Substitutions in a minibinder designed against an acyl-CoA thioesterase

The starting design was a 63-residue helical minibinder that rested its third and fourth helices against strands and loops of an acyl-CoA thioesterase from Pseudomonadota. All structures and binding outcomes described here were computational predictions, and none was measured.

Target sequence: MTGTEKISPNLWDYADPFTVSLSVDAADIDGLGHTNNVVYVRWCEQVAWAHSVSLGLDLSAYESLDRAMAITHSEYRYLQASRLSDEVTAATWIVRWDKRFTMERRFQIVRNSDGVSLLRGAQRFACIALQSGRPKRMPPEFVEGYGPAVREIEDLPPLG

Starting design: QEFLSGLELADLKYEDTDEEVLAVFDKHPELKKAFEEFLQEGGTKKEFLEIMEELREIYRENQ

Co-folded model of the target and the binder:
Amino acid sequence: MTGTEKISPNLWDYADPFTVSLSVDAADIDGLGHTNNVVYVRWCEQVAWAHSVSLGLDLSAYESLDRAMAITHSEYRYLQASRLSDEVTAATWIVRWDKRFTMERRFQIVRNSDGVSLLRGAQRFACIALQSGRPKRMPPEFVEGYGPAVREIEDLPPLG
Amino acid sequence: QEFLSGLELADLKYEDTDEEVLAVFDKHPELKKAFEEFLQEGGTKKEFLEIMEELREIYRENQ
């Protein structure tokens, strides 16, 4: 429709996503020629982890602090299929947190060729002590690391 | 090592006092310690139990 290519902020549900570029490989395809749904879940976890790493909160930081943000709930909407060799962009935002114990991410995966949304997702997290698995307060390093990336959204809509 | 044991969580109610919850935890010293620390760090009983139940559900789904 537009005659000019540009980065379109309207492609994404929210401003300023963290993104990774991914491709659909042969190992990702089911017997119907579509990307297996589990692949989309894996991509959401990949972009979330890449985002944490980019904020300085990598495995070494988790281990040294004995803290992790553990997924406590996840929800996904599979909107359209993708196929072998499709190029996709996975996006994440941290959209809610209490600065202490809990955090929520949203996800959107789009096909690069036409900008169509393939998946929307949500993950909720709780901070845990890594060795015990028990709930524990975010250390200052998590508050400082995640804080600049958090985009709290008033009246955050249900995943739809 | 089952902080998500159905027996321990099934004995807890959101309306129970902090002392009543701690008494249920008497048989589980690592869980009791985690709960006491969580309260000291500004958490609530309700928050602790909700997080624990959600972690339990995720753990069971991944088995």

Binder helix 3 followed the target loop from R134 to R137, while helix 4 reached across to strand residues T72, R124 and A126. The target's P135 lay between them, against binder residues F38, F48, I51 and M52. Residues numbered above 63 always belong to the target. Each mutant was compared with the parent sequence, meaning the best design up to that point.

The E37Q/F38Y/E41L mutant, altered along helix 3, was expected to be a far weaker binder. In the parent, E37 and E41 formed salt bridges with target K136, E41 exchanged backbone hydrogen bonds with R137, and F38 lay against F101 and P135. The mutant could not be placed reliably, perhaps because it lost both acids and added a hydroxyl to a nonpolar contact.

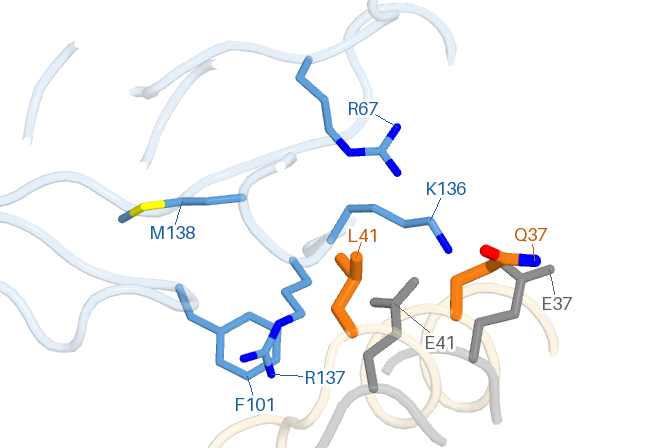
E41L and E37Q, laid onto the parent's pose near target K136 and R137, with old side chains in gray, new ones in orange and target residues in blue. Here and below, any dashes link polar atoms that lie close in one sampled model; the text counts only contacts that most of the models share.

Q1H/E37P/E54D underperformed heavily in silico, and its position on the target was uncertain. The N-terminal Q1 had made no steady contact. Proline probably distorted helix 3 besides removing the E37 bridge to K136. On helix 4, aspartate may have been too short to maintain the hydrogen bond to T72 and salt bridge to R124 made by E54.

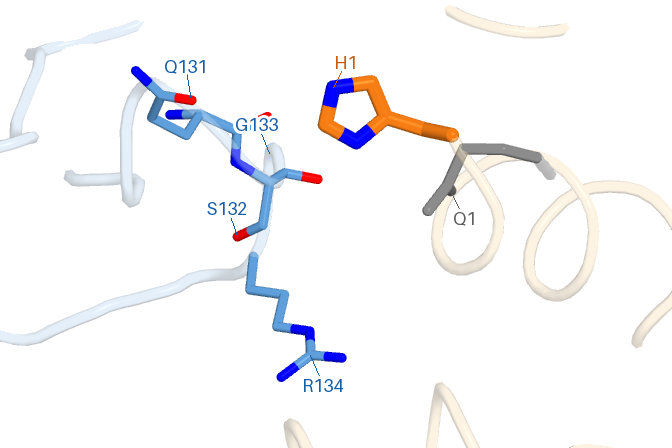
Q1H beside target residues Q131 to R134.

E47T/L55M, on helix 4, outperformed the parent in silico and replaced it. E47 had paired with target R100 but sat near the like-charged D98, whereas threonine only brushed T102. L55 had rested on T72, and the longer, flexible methionine lightly touched T72, I128 and G133. The binder also shifted, bringing F3 onto P135 and K33 against R134, while L31 left R134 and E41 lost its packing against K136. The gain could not be assigned to either substitution.

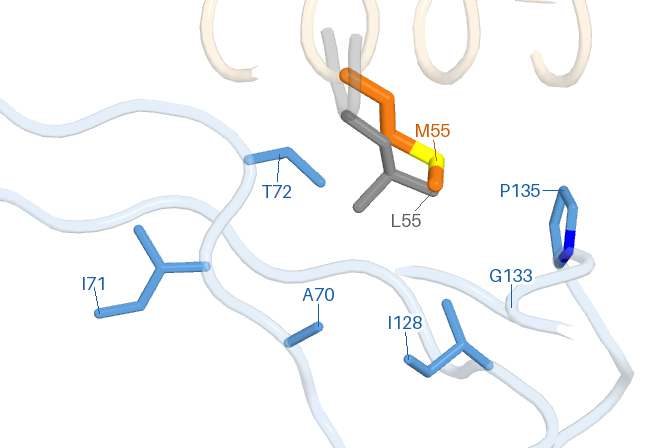
L55M among target T72, I128, G133 and P135.

F3V/E41R/I58G was expected to bind much more weakly and had no dependable placement. F3, on helix 1, had covered target G133 to P135, a span that valine was unlikely to match. Arginine put a positive charge where E41 had paired with K136. Glycine removed the side chain that met T72 and may have loosened helix 4.

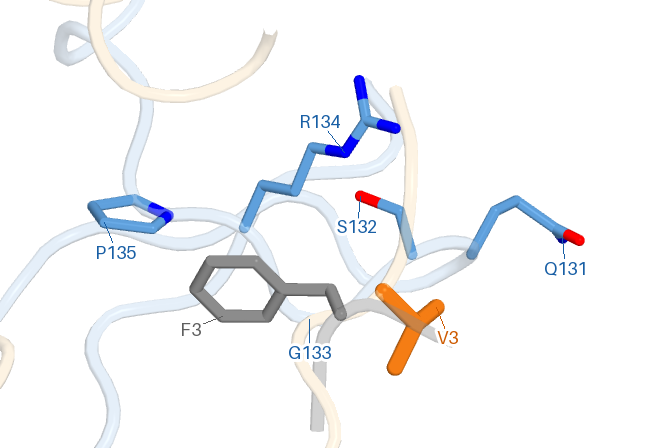
F3V, laid onto the parent's pose beside target G133, R134 and P135.

A far weaker binder was expected from K33E/G42E, for which no convincing complex emerged. K33, on helix 3, had lain against target R134 despite their shared charge, so an acid there was chemically reasonable. Suspicion fell more on the loop residue G42, which made a backbone hydrogen bond to R100 and may have needed glycine's conformational freedom.

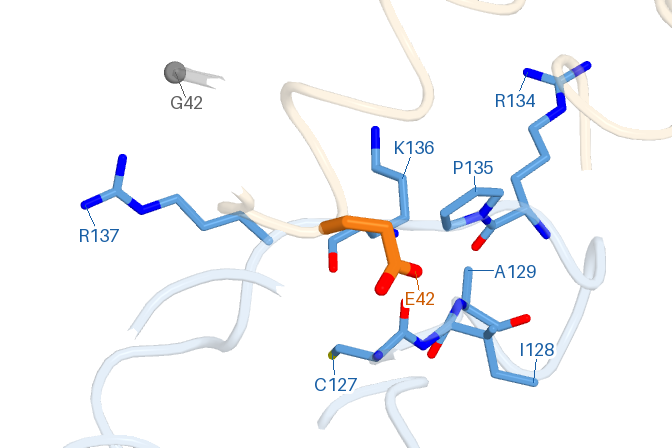
G42E, laid onto the parent's pose, with target R134 to R137.

The F38M/F48L mutant underperformed by a wide margin in silico. F38 on helix 3 had contacted target F101 and P135, and F48 on helix 4 had grazed P135. Although both replacements were hydrophobic, the mutant's placement was unresolved. The rings may have been needed to enclose the proline or to support the binder's own core.

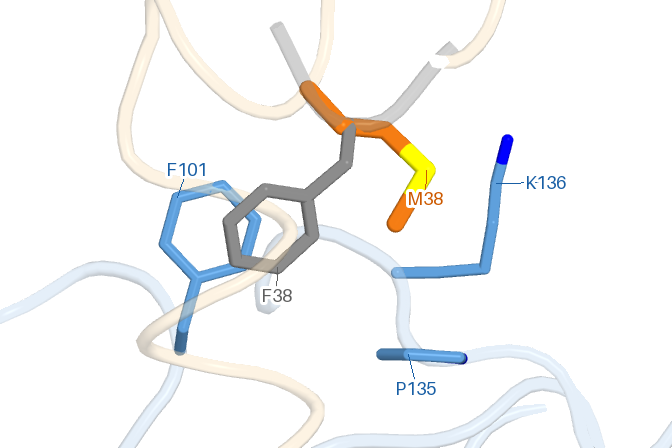
F38M, laid onto the parent's pose near target F101 and P135.

Q1N/K33A/I58A was expected to be a stronger binder and became the parent sequence. Q1 had touched target S132 and hydrogen-bonded to the backbone of Q131, while asparagine bonded to the backbone of S132 instead. A33 barely reached R134, plausibly relieving the repulsion from lysine. A58 kept the T72 contact with a smaller, helix-favoring side chain, and E41 regained its packing against K136. The separate contributions were unknown.

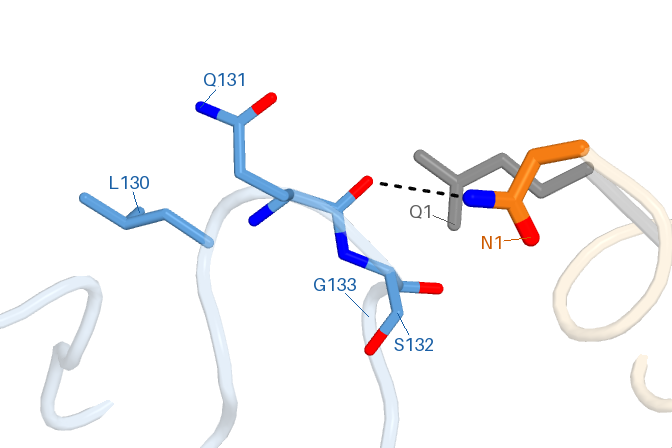
Q1N next to target Q131 and S132.

F3Y/E41L/E54D underperformed severely in silico and could not be positioned with confidence. Tyrosine added a hydroxyl to the ring covering target G133 to P135. Leucine could neither pair with K136 nor accept a side-chain hydrogen bond from the R137 backbone, and aspartate shortened the acid that had reached T72 and R124.

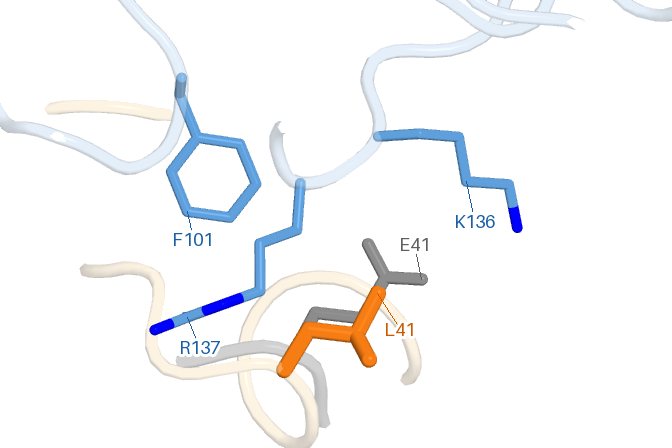
E41L beside target F101, K136 and R137.

L4S/A34F was expected to be a much weaker binder. On helix 1, serine gave up the slight contact of L4 with target S132 and G133. On helix 3, A34 had sat against R134, and phenylalanine extended to P135 as well. M55 also gained contact with P135, but E37 lost a salt bridge it had formed with R134. The bulky ring may have disturbed that pairing.

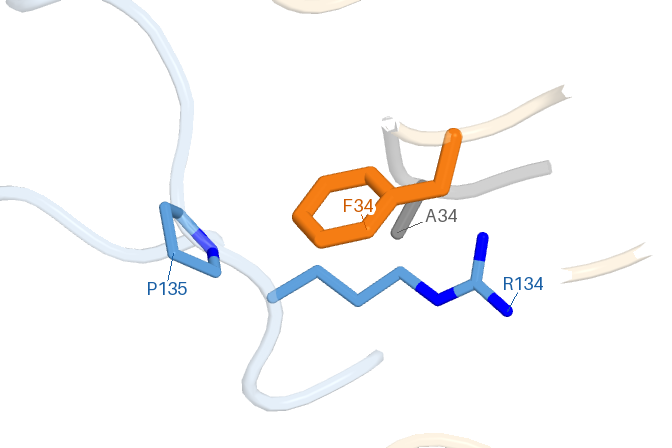
A34F against target R134 and P135.

In silico, F3L/G43L greatly underperformed the parent, leaving the binding mode undefined. Leucine offered no flat ring to lay over target G133 to P135. G43, in the loop between helices 3 and 4, had only skimmed F101, and a bulky residue there may have strained the turn.

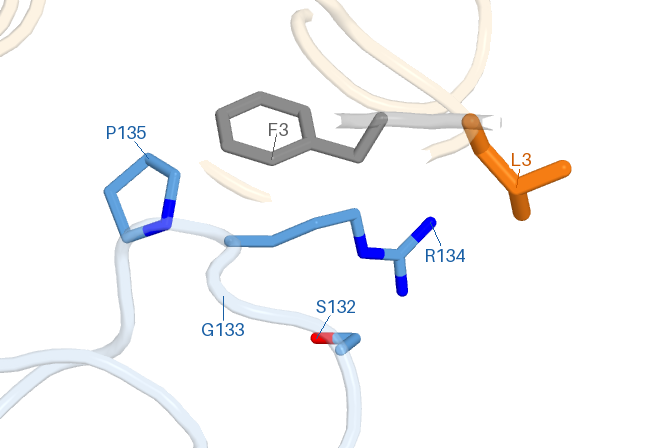
F3L beside target residues S132 to P135.

E37Q/F38E/E41P was also expected to be a far weaker binder, with no trustworthy placement. Glutamine removed the charge with which E37 bridged target R134 and K136, and glutamate put a charge where F38 had met the nonpolar F101 and P135. Proline eliminated the acid at position 41 and probably deformed the backbone that bonded to R137.

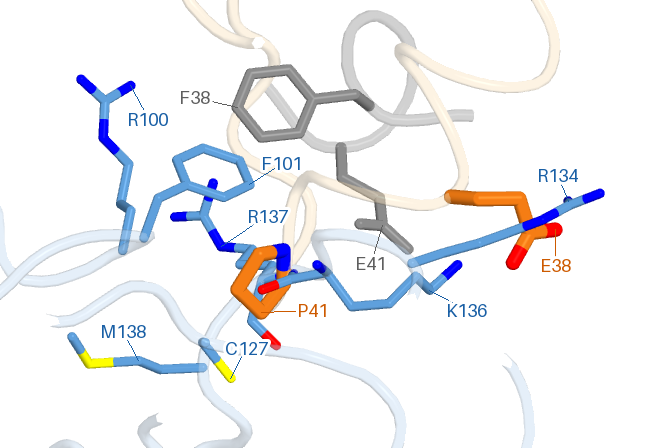
E41P and F38E, laid onto the parent's pose near target F101, K136 and R137.

With E30D/A34Q/E41R, all on helix 3, the design underperformed sharply in silico and found no clear position. E30 had been marginally in touch with target R134, and A34 had fitted against it, perhaps leaving little room for glutamine. R41 would have faced K136 and R137 with a matching positive charge, a likely source of repulsion.

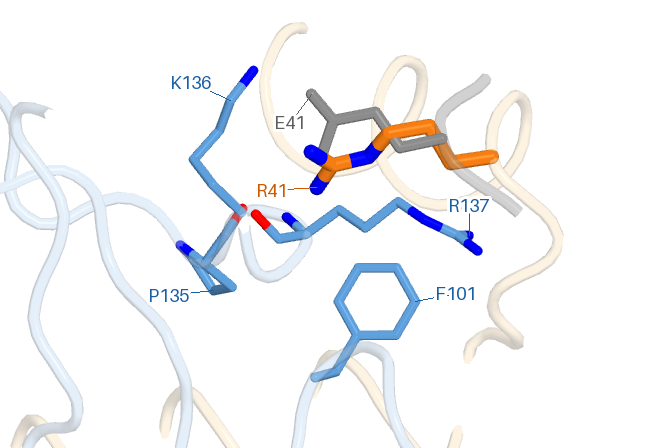
E41R, laid onto the parent's pose beside target K136 and R137.

N1W/E54W was expected to bind far more weakly despite several new contacts. W1 traded the hydrogen bond to the target S132 backbone for one to L130 and lay against I128, S132 and G133, while M52 met P135. W54 touched T72 and H73 but lacked the glutamate's hydrogen bond to T72 and salt bridge to R124. The added nonpolar surface apparently did not make up for those polar interactions.

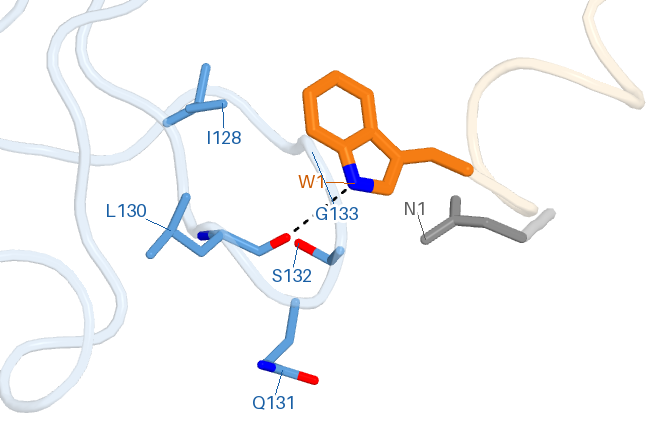
N1W among target I128, L130, S132 and G133.

N1D/F3Q/E41K underperformed badly in silico, and its arrangement on the target was doubtful. Aspartate replaced the amide that had bonded to the target S132 backbone, and glutamine replaced the ring over G133 to P135 with a polar group. Lysine, like arginine earlier, reversed the charge opposite K136.

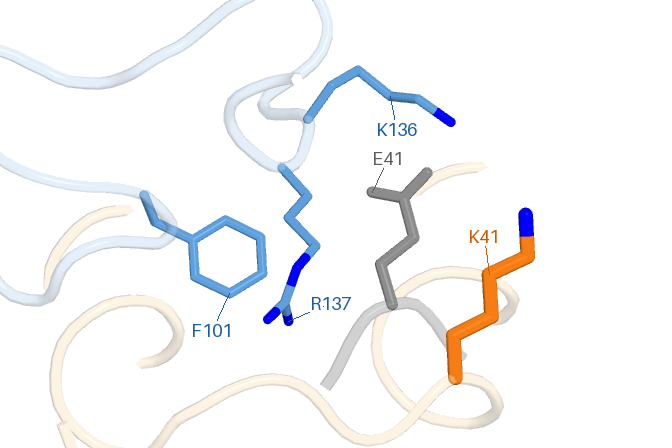
E41K, laid onto the parent's pose near target F101, K136 and R137.

T17L/M55L/A58I was expected to be a much weaker binder and gave no reliable complex. The loop residue T17 had no steady target contact, M55 had lain against T72 and I128, and A58 against T72. Both helix 4 substitutions restored residues that the starting design had accommodated, so the contacts did not explain so large a loss.

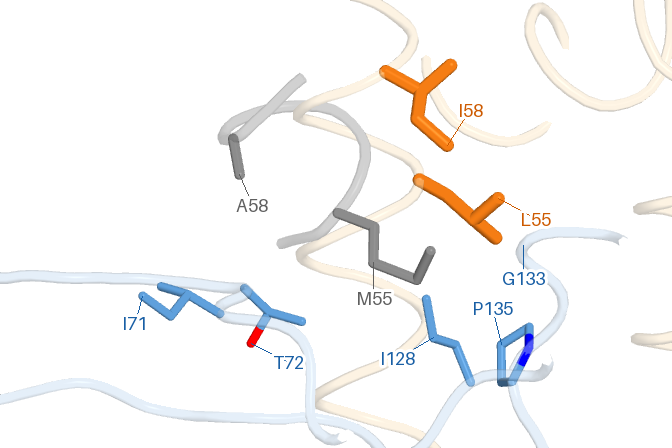
M55L and A58I, laid onto the parent's pose near target T72 and I128.

L9N/Y14E/T47E outperformed the parent in silico and was carried forward. Position 9 on helix 1 and position 14 in a loop made no steady target contact before or after. Replacing T47, which had only brushed T102, restored the salt bridge to R100 along with the proximity to D98. F48 and M55 also settled against P135. The bridge may have helped, but the earlier gain had come with its removal, and the two distant substitutions could have acted through the binder's fold.

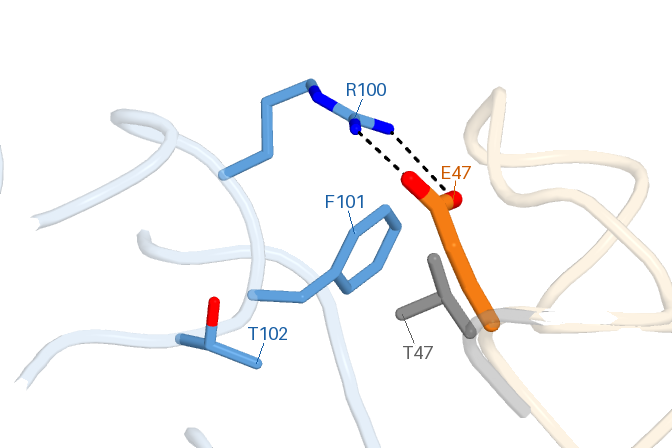
T47E beside target R100, F101 and T102.

E47F/E54N/M55L, on helix 4, underperformed steeply in silico and could not be placed with any certainty. Phenylalanine and asparagine removed the acids that paired with target R100 and R124, respectively. Branched leucine may also have been unable to span T72, I128 and P135 as methionine had.

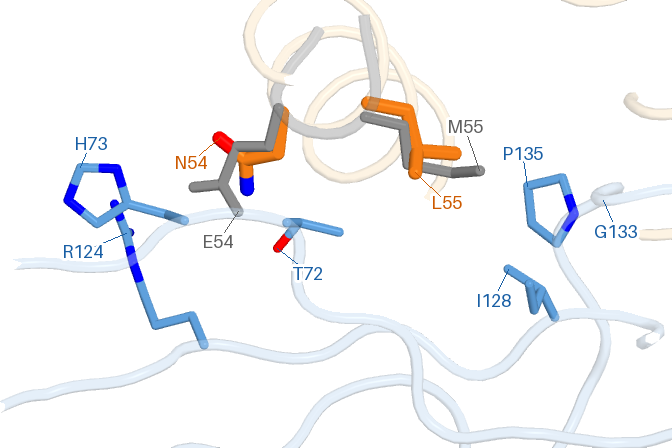
M55L and E54N near target T72, R124, I128 and P135.

A far weaker binder was expected for F48I/I51L/E54A, whose binding mode was likewise unresolved. On helix 4, F48 had met target P135, and I51 had fitted against T102, A126 and P135. The replacements kept these positions nonpolar but changed their shape, while alanine could make neither polar interaction of E54 with T72 and R124.

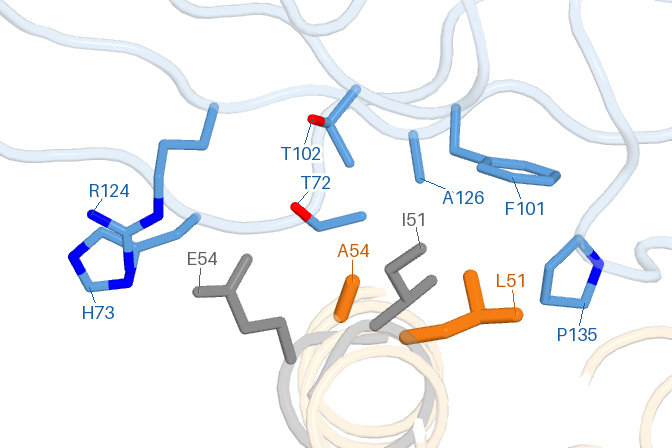
I51L and E54A, laid onto the parent's pose near target T72, R124, A126 and P135.

The best design overall was the L9N/Y14E/T47E mutant, which differed from the start by Q1N/L9N/Y14E/K33A/L55M/I58A, position 47 having returned to glutamate. It was expected to be a far stronger binder than the starting design, and its interface was predicted with confidence.

Final design: NEFLSGLENADLKEEDTDEEVLAVFDKHPELKAAFEEFLQEGGTKKEFLEIMEEMREAYRENQ

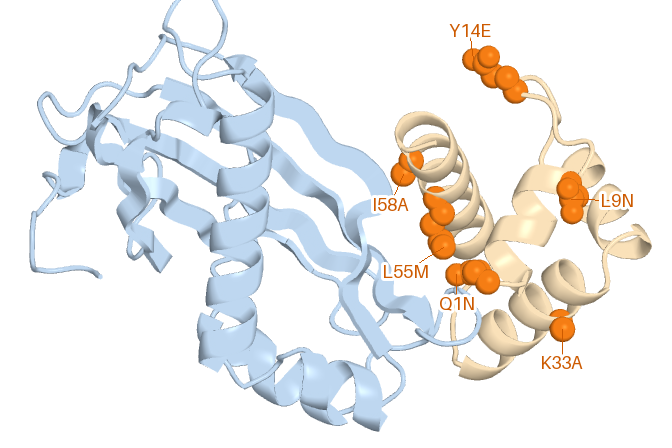
The final complex, with the target in pale blue, the binder in pale orange and side chains that differ from the start as orange spheres.

The predictions favored a binder that surrounded target P135 with nonpolar side chains and met the nearby basic residues with glutamates, although every mutant combined substitutions and no single effect was isolated. The nonpolar cluster comprised phenylalanines at binder positions 3, 38 and 48, isoleucine at 51 and methionine at 55. Around it, E37 paired with target R134 and K136, E41 with K136 and the R137 backbone, and E54 with T72 and R124. E47 paired with R100, but threonine was also tolerated there. Small residues completed the fit, with alanine at 33 and 34 near R134, alanine at 58 against T72, and glycine at 42 and 43 in the loop near R100 and F101.

The changes to avoid, on these predictions, were removing or reversing the charge at binder positions 37 and 41, shortening or neutralizing E54, replacing the phenylalanines even with similar residues, putting proline in helix 3, and adding bulk at 34 or at the loop glycines.